# Fitting a nanobody to a thioredoxin family protein

The target is a thioredoxin family protein from Mesonia.

Target sequence: MRLVDIKQKIDKGQPLLFYFSGKQCSVCHSLKPKIRAAVTENFPKMEFLEIAAEMHPEIAAHFQVFQVPCLLVFLNQKEYIRKGGNVSVHVFINEVKRLYTLYEQMKSD

Starting nanobody sequence: QVQLQESGGGLVQAGGSLRLSCAASGYTFSTYSSAWYRQAPGKEREFVAAISSGGSTYYADSVKGRFTISRDNAKNTVYLQMNSLKPEDTAVYYCAAWRRGTSSSDAYWGQGTQVTVSS

The two are predicted to dock like this:
Amino acid sequence: MRLVDIKQKIDKGQPLLFYFSGKQCSVCHSLKPKIRAAVTENFPKMEFLEIAAEMHPEIAAHFQVFQVPCLLVFLNQKEYIRKGGNVSVHVFINEVKRLYTLYEQMKSD
Amino acid sequence: QVQLQESGGGLVQAGGSLRLSCAASGYTFSTYSSAWYRQAPGKEREFVAAISSGGSTYYADSVKGRFTISRDNAKNTVYLQMNSLKPEDTAVYYCAAWRRGTSSSDAYWGQGTQVTVSS
Repeated sequence: MRLVDIKQKIDKGQPLLFYFSGKQCSVCHSLKPKIRAAVTENFPKMEFLEIAAEMHPEIAAHFQVFQVPCLLVFLNQKEYIRKGGNVSVHVFINEVKRLYTLYEQMKSD
Repeated sequence: QVQLQESGGGLVQAGGSLRLSCAASGYTFSTYSSAWYRQAPGKEREFVAAISSGGSTYYADSVKGRFTISRDNAKNTVYLQMNSLKPEDTAVYYCAAWRRGTSSSDAYWGQGTQVTVSS
């Protein structure tokens, strides 16, 4: 996946979660299934995209992602959430839920 | 402690050139990726160019073909050659360095160097 492909997905404006991971990152491996399951359960229009940071240095540099795990949430072409390091799944999902609900309400108008 | 220091900024006429340097101390530079970012007044910091520890280079679309990033591992220095400068390139330029693809470290940042391009 190229940076131009990522930019095109953002430009479409639908909800996106970028999950930046690393091969040597055990926290990334344990956190990923929890986040993916929670997104599937709570945010049916949100696309989950894993990005292996060491395989895509251009994407990581563009978004200024310097450590993993790092979670970025885009809504309506804009980054609204950035979480890295010690991520509480419960807290993160509640933050996304509030913004996703507002996104759904604005789209319904 | 890793320290980064930018230099080479200044005032230049449109169409001119500048070469920025980012000198690193306190570590072996060859294991780090480096990047240049810039921030104009009232705007968010944006990506300019990156060079991996292995030497691969990447550029923002707005500077591709005009700017060249390079590194000299013997001098622990990263350079940004900026040609065909435009007033839109006016900003504070920051260098950053981080370990390639690791989970354990934040980036190190310089204090920035001002580049002003007059029309």

The target site considered here has a helical part (A53, E54, P57, E58, A60, A61 and H62) and a loop running from Q64 to V68. Residues are numbered sequentially along each chain, not by an antibody convention. All structures and binding effects below were computed, not observed in experiments.

## The binder's CDR3 loop and Y58

The first mutant changed W to F at position 98 and T to S at position 102, both in CDR3, the binder's third variable loop. The starting design could not be placed reliably on the target, so its residues had no assignable contacts. Versus that design, the mutant was predicted to bind worse.

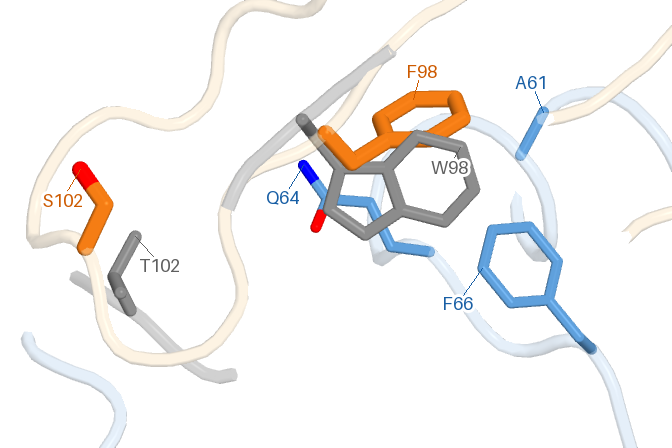
W to F at position 98 and T to S at position 102 near target A61, Q64 and F66, with the old binder overlaid on the new pose (old side chains gray, new orange, target blue). Only one of the repeated predictions is pictured each time, with dashes for its possible hydrogen bonds; the text goes by what most predictions agree on, which may be fewer bonds.

The second mutant changed W to V at position 98 and T to P at position 102. With these mutations, the modelled complex seemed more loosely bound than the start.

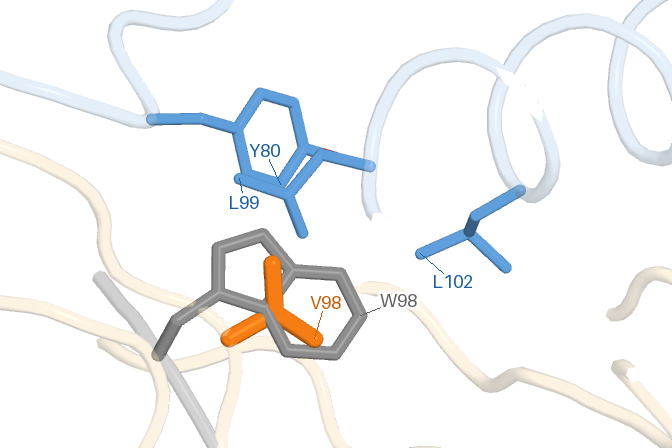
W to V at position 98 near target Y80, L99 and L102, with the old binder overlaid on the new pose.

The third paired W to F at position 98 with D to S at position 106, also in CDR3. Its predicted binding trailed that of the start.

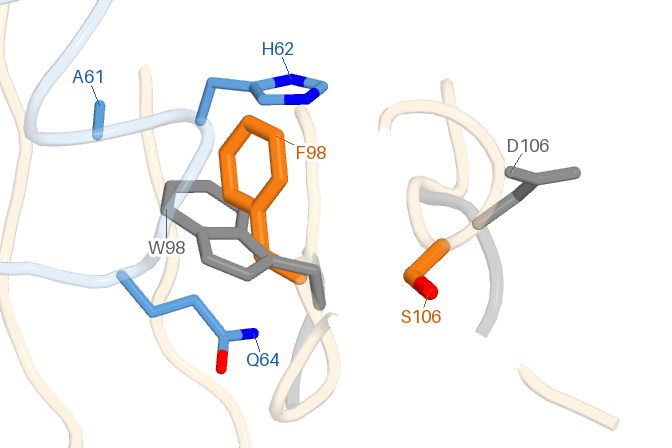
W to F at position 98 and D to S at position 106, overlaid in the new pose near target A61, H62 and Q64.

Next came Y to R at position 58, in CDR2, with R to G at position 100, in CDR3. Placed in the starting design, the pair seemed unfavorable to predicted binding.

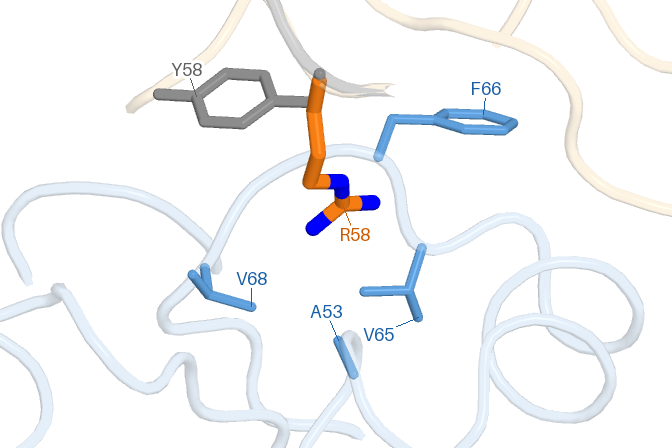
Y to R at position 58, overlaid in the new pose near target A53, V65, F66 and V68.

The fifth mutant put two rings into CDR3, through S to Y at position 103 and D to H at position 106. Following these mutations, the binder was expected to bind more weakly.

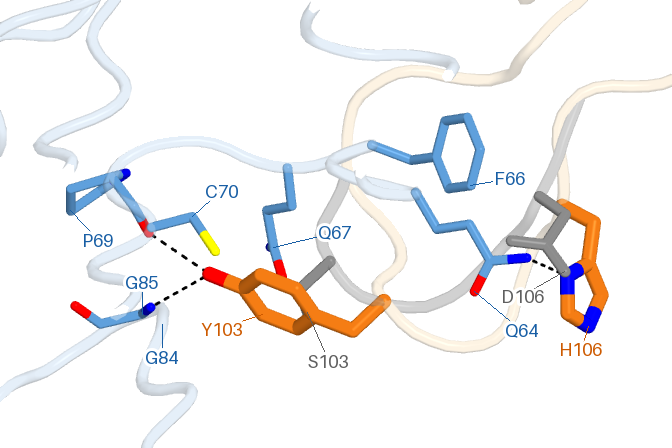
S to Y at position 103 and D to H at position 106, overlaid in the new pose near target residues including Q64, F66 and Q67.

S to Y at position 103 was then combined with S to V at position 105. Versus the start, this mutant bound worse in the calculations.

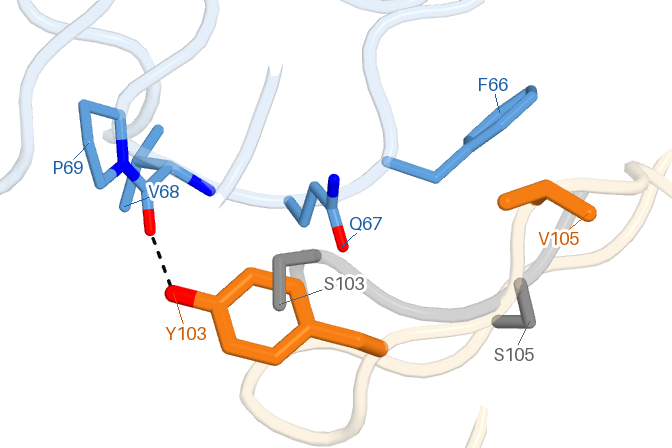
S to Y at position 103 and S to V at position 105, overlaid in the new pose near target F66 to P69.

Another CDR3 mutant carried T to S at position 102 and A to P at position 107. With this pair, the computed complex seemed less tightly bound.

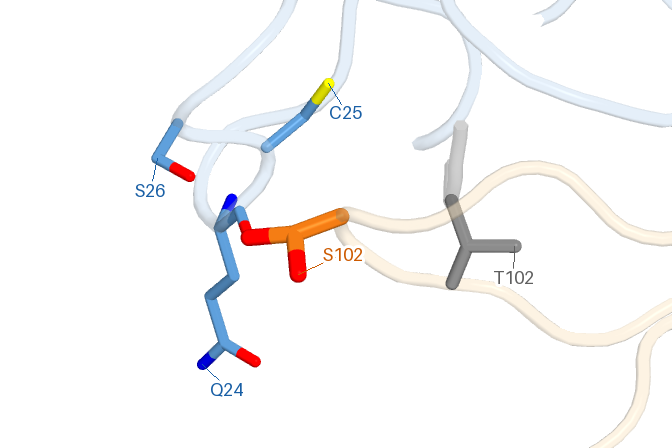
T to S at position 102, overlaid in the new pose near target Q24, C25 and S26.

The eighth changed Y to F at position 58 and S to N at position 103. Its predicted binding fell short of the start, which remained the best design so far. None of these eight mutants had a dependable pose, so contacts could not explain their outcomes.

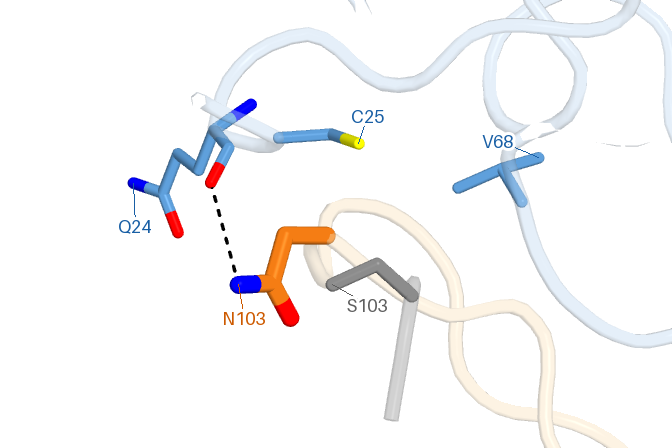
S to N at position 103 near target Q24, C25 and V68.

The ninth mutant changed R to A at position 100 and A to P at position 107, again with no known contacts for the old residues. The pair seemed highly favorable to predicted binding and was carried forward. The binder now took a defined position, with its A100 against target E54 and its P107 against target F66. Arginine may have fitted poorly at position 100, although neither mutation was tested alone.

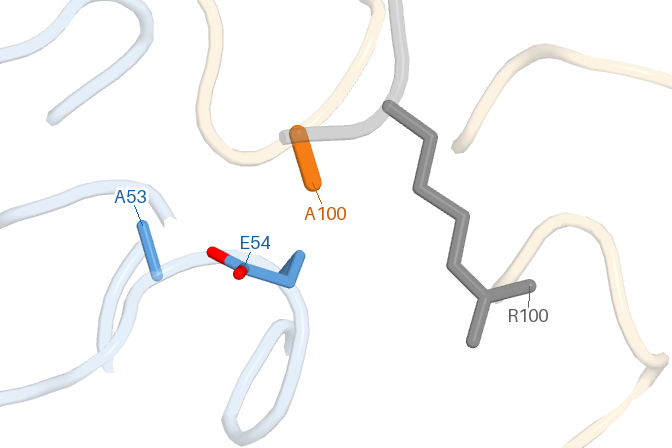
R to A at position 100 near target A53 and E54.

## CDR3 along the target loop

W to F at position 98 and T to S at position 102 were tried again in this background. Binder W98 had rested on target A61 and F66, and binder T102 had shared a backbone-to-backbone hydrogen bond with target V68. Following the mutations, the binder was predicted to bind far more weakly, and its placement became uncertain. Serine keeps the same backbone groups, so the likelier cause was that phenylalanine bridged helix and loop less well than the larger tryptophan, but the pair did not isolate this.

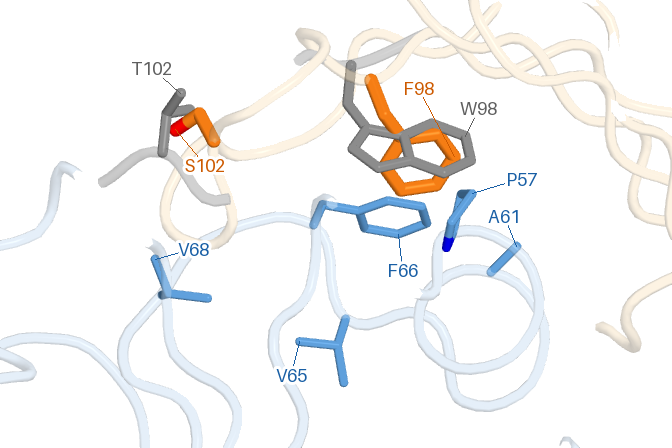
W to F at position 98 and T to S at position 102, overlaid on the earlier pose near target P57, A61, V65, F66 and V68.

The next mutant changed R to E at position 99 and S to A at position 104. Binder R99 had only grazed target F66, while binder S104 had made a backbone hydrogen bond with target Q67. Versus the best design so far, the mutant was predicted to bind worse. Binder E99 kept the marginal contact, but A104 had no lasting partner. The lost hydrogen bond may have mattered, as may the added negative charge near a site bearing two glutamates.

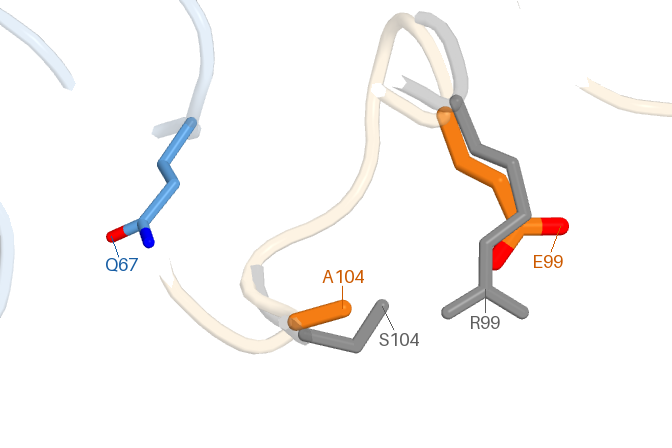
R to E at position 99 and S to A at position 104 with target Q67.

W to A at position 98 came next, with G to M at position 101. Binder W98 had lain against target A61 and F66, and binder G101 had brushed target G22, A53, E54 and V68. With these mutations, the modelled complex seemed far more loosely bound. No reliable pose remained. Alanine removed a broad aromatic surface and methionine may have crowded the space around glycine, so either could have been responsible.

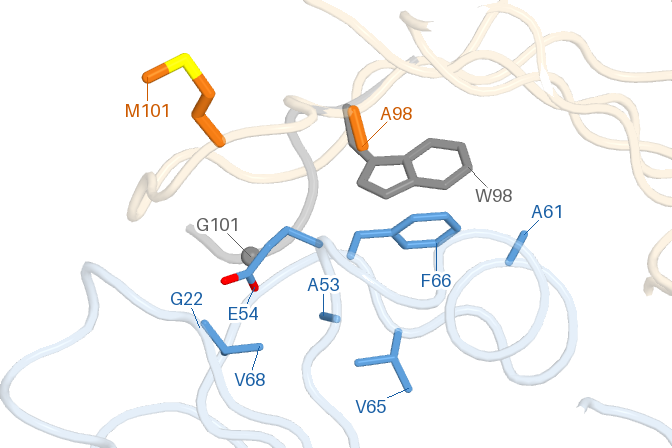
G to M at position 101 and W to A at position 98, overlaid on the earlier pose near target residues including E54, A61, F66 and V68.

The following mutant changed S to N at position 105 and P back to A at position 107. Binder S105 had lightly touched target Q67, and binder P107 had sat against target F66. Predicted binding surpassed that of the best design so far, and both mutations were kept. Binder N105 skimmed target F66 and Q67, while binder A107 maintained the packing on F66. These small differences did not clearly explain the gain. Proline was dispensable here, however, which suggested that the earlier improvement owed more to position 100.

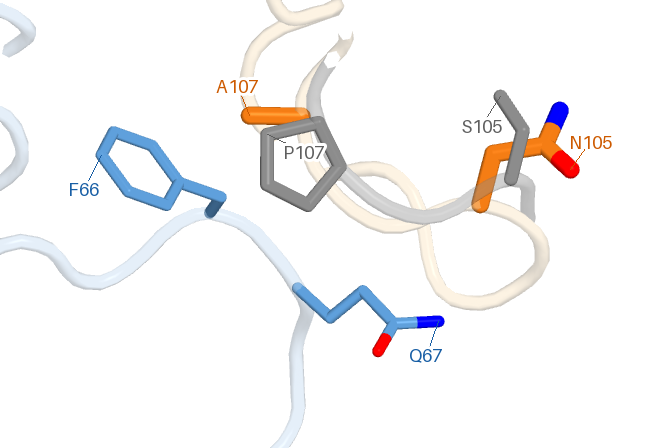
P to A at position 107 and S to N at position 105 near target F66 and Q67.

## CDR2 and CDR3 across the helical patch and loop

S to L at position 52, in CDR2, was paired with S to T at position 104. Binder S52 had nestled against target P57, while binder S104 now only grazed target Q67. Placed in the best design so far, the pair seemed highly unfavorable to predicted binding. The mutant could not be positioned with confidence. Leucine may have been too bulky beside the target's proline, though the branched threonine could also have disturbed CDR3.

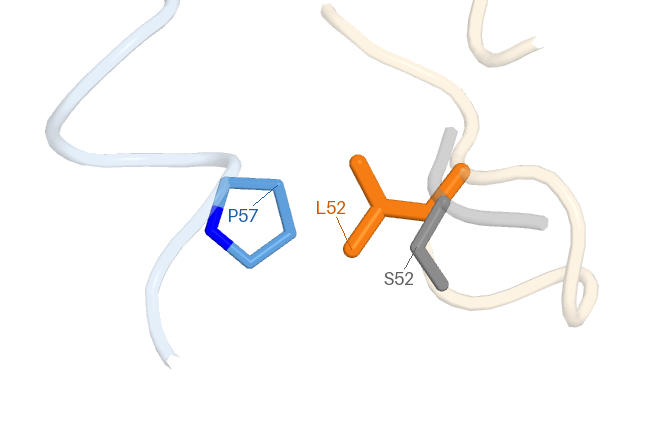
S to L at position 52 near target P57.

Another mutant changed A to L at position 50, in CDR2, and A to Y at position 100. Binder A50 had scarcely reached target A61, and binder A100 had leaned on target E54. Following these mutations, the binder was predicted to bind far more strongly, and it became the best design so far.

Binder L50 covered target P57 and A61. Binder Y100 lay against target A53, E54, V65, F66, Q67 and V68, and formed a hydrogen bond to the backbone of V65. Leucine probably filled a gap over the nonpolar helical surface, while tyrosine offered a ring to pack between helix and loop and a hydroxyl suited to a backbone partner. Together they apparently outweighed the loss of the backbone hydrogen bond between binder T102 and target V68, though their separate shares were unknown.

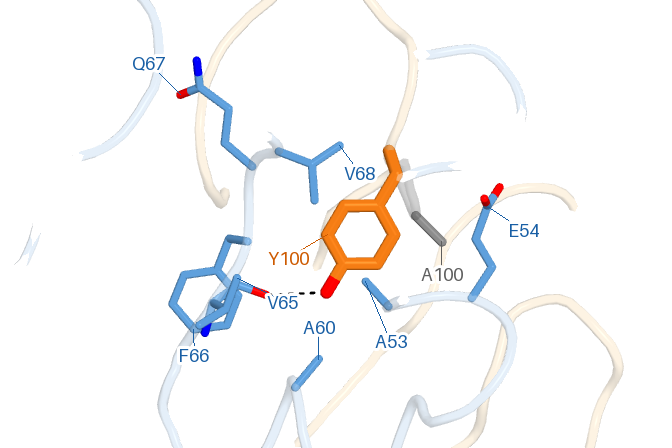
A to Y at position 100, overlaid in the new pose near target A53, E54, A60 and V65 to V68.

Y to R at position 58 was then combined with W to M at position 98. Binder Y58 had covered target P57 and E58, and binder W98 had spanned target A61 and F66. Versus the best design so far, the mutant was predicted to bind far worse. Binder R58 formed a salt bridge with target E58 but lost P57, and binder M98 retained only target F66. Binder Y100 also gained target A60 while losing Q67 and V68. The new charge pair apparently could not make up for the reduced aromatic packing.

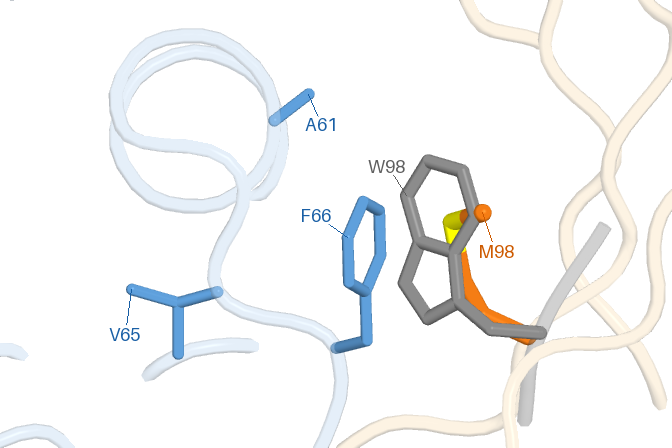
W to M at position 98 near target A61, V65 and F66.

## The whole interface

The best design overall was the mutant that introduced L50 and Y100 into the binder. It differed from the start by A to L at position 50, R to Y at position 100 and S to N at position 105. It was predicted to bind far better than the start, with a confidently modelled interface.

Final nanobody sequence: QVQLQESGGGLVQAGGSLRLSCAASGYTFSTYSSAWYRQAPGKEREFVALISSGGSTYYADSVKGRFTISRDNAKNTVYLQMNSLKPEDTAVYYCAAWRYGTSSNDAYWGQGTQVTVSS

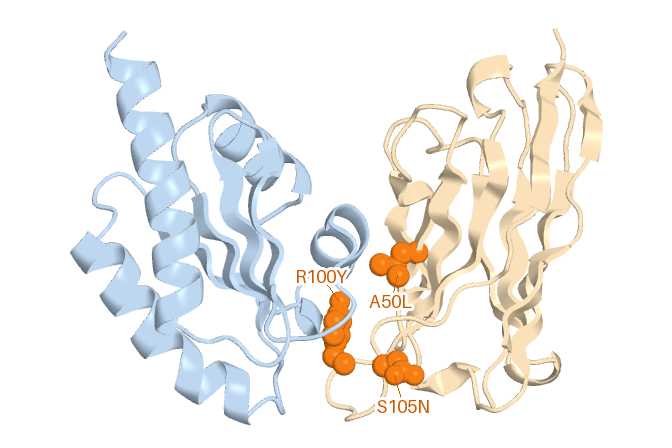
The final complex, with the target pale blue, the binder pale orange and side chains that differ from the start as orange spheres.

The predictions favor a binder that surrounds target F66 and covers target P57 and A61 with aromatic and other nonpolar side chains. In CDR3, this means tryptophan at position 98 to span helix and loop, and tyrosine at 100 to combine packing with a hydrogen bond, accompanied by asparagine at 105 and alanine at 107. In CDR2, it means leucine at 50, a small serine at 52 and tyrosine at 58.

The binder's framework, which was never varied, completed the modelled interface. Its Y37 and W109 met target F66, its F47 lay on target A61 and H62, and its Y37 and R45 formed hydrogen bonds with target A61 and Q64, respectively.

The predictions disfavor shrinking binder W98, adding bulk at positions 52 or 101, reversing the charge at 99, and trading the ring at 58 for a salt bridge. Because every mutant carried two mutations, each of these single-position preferences remains an inference.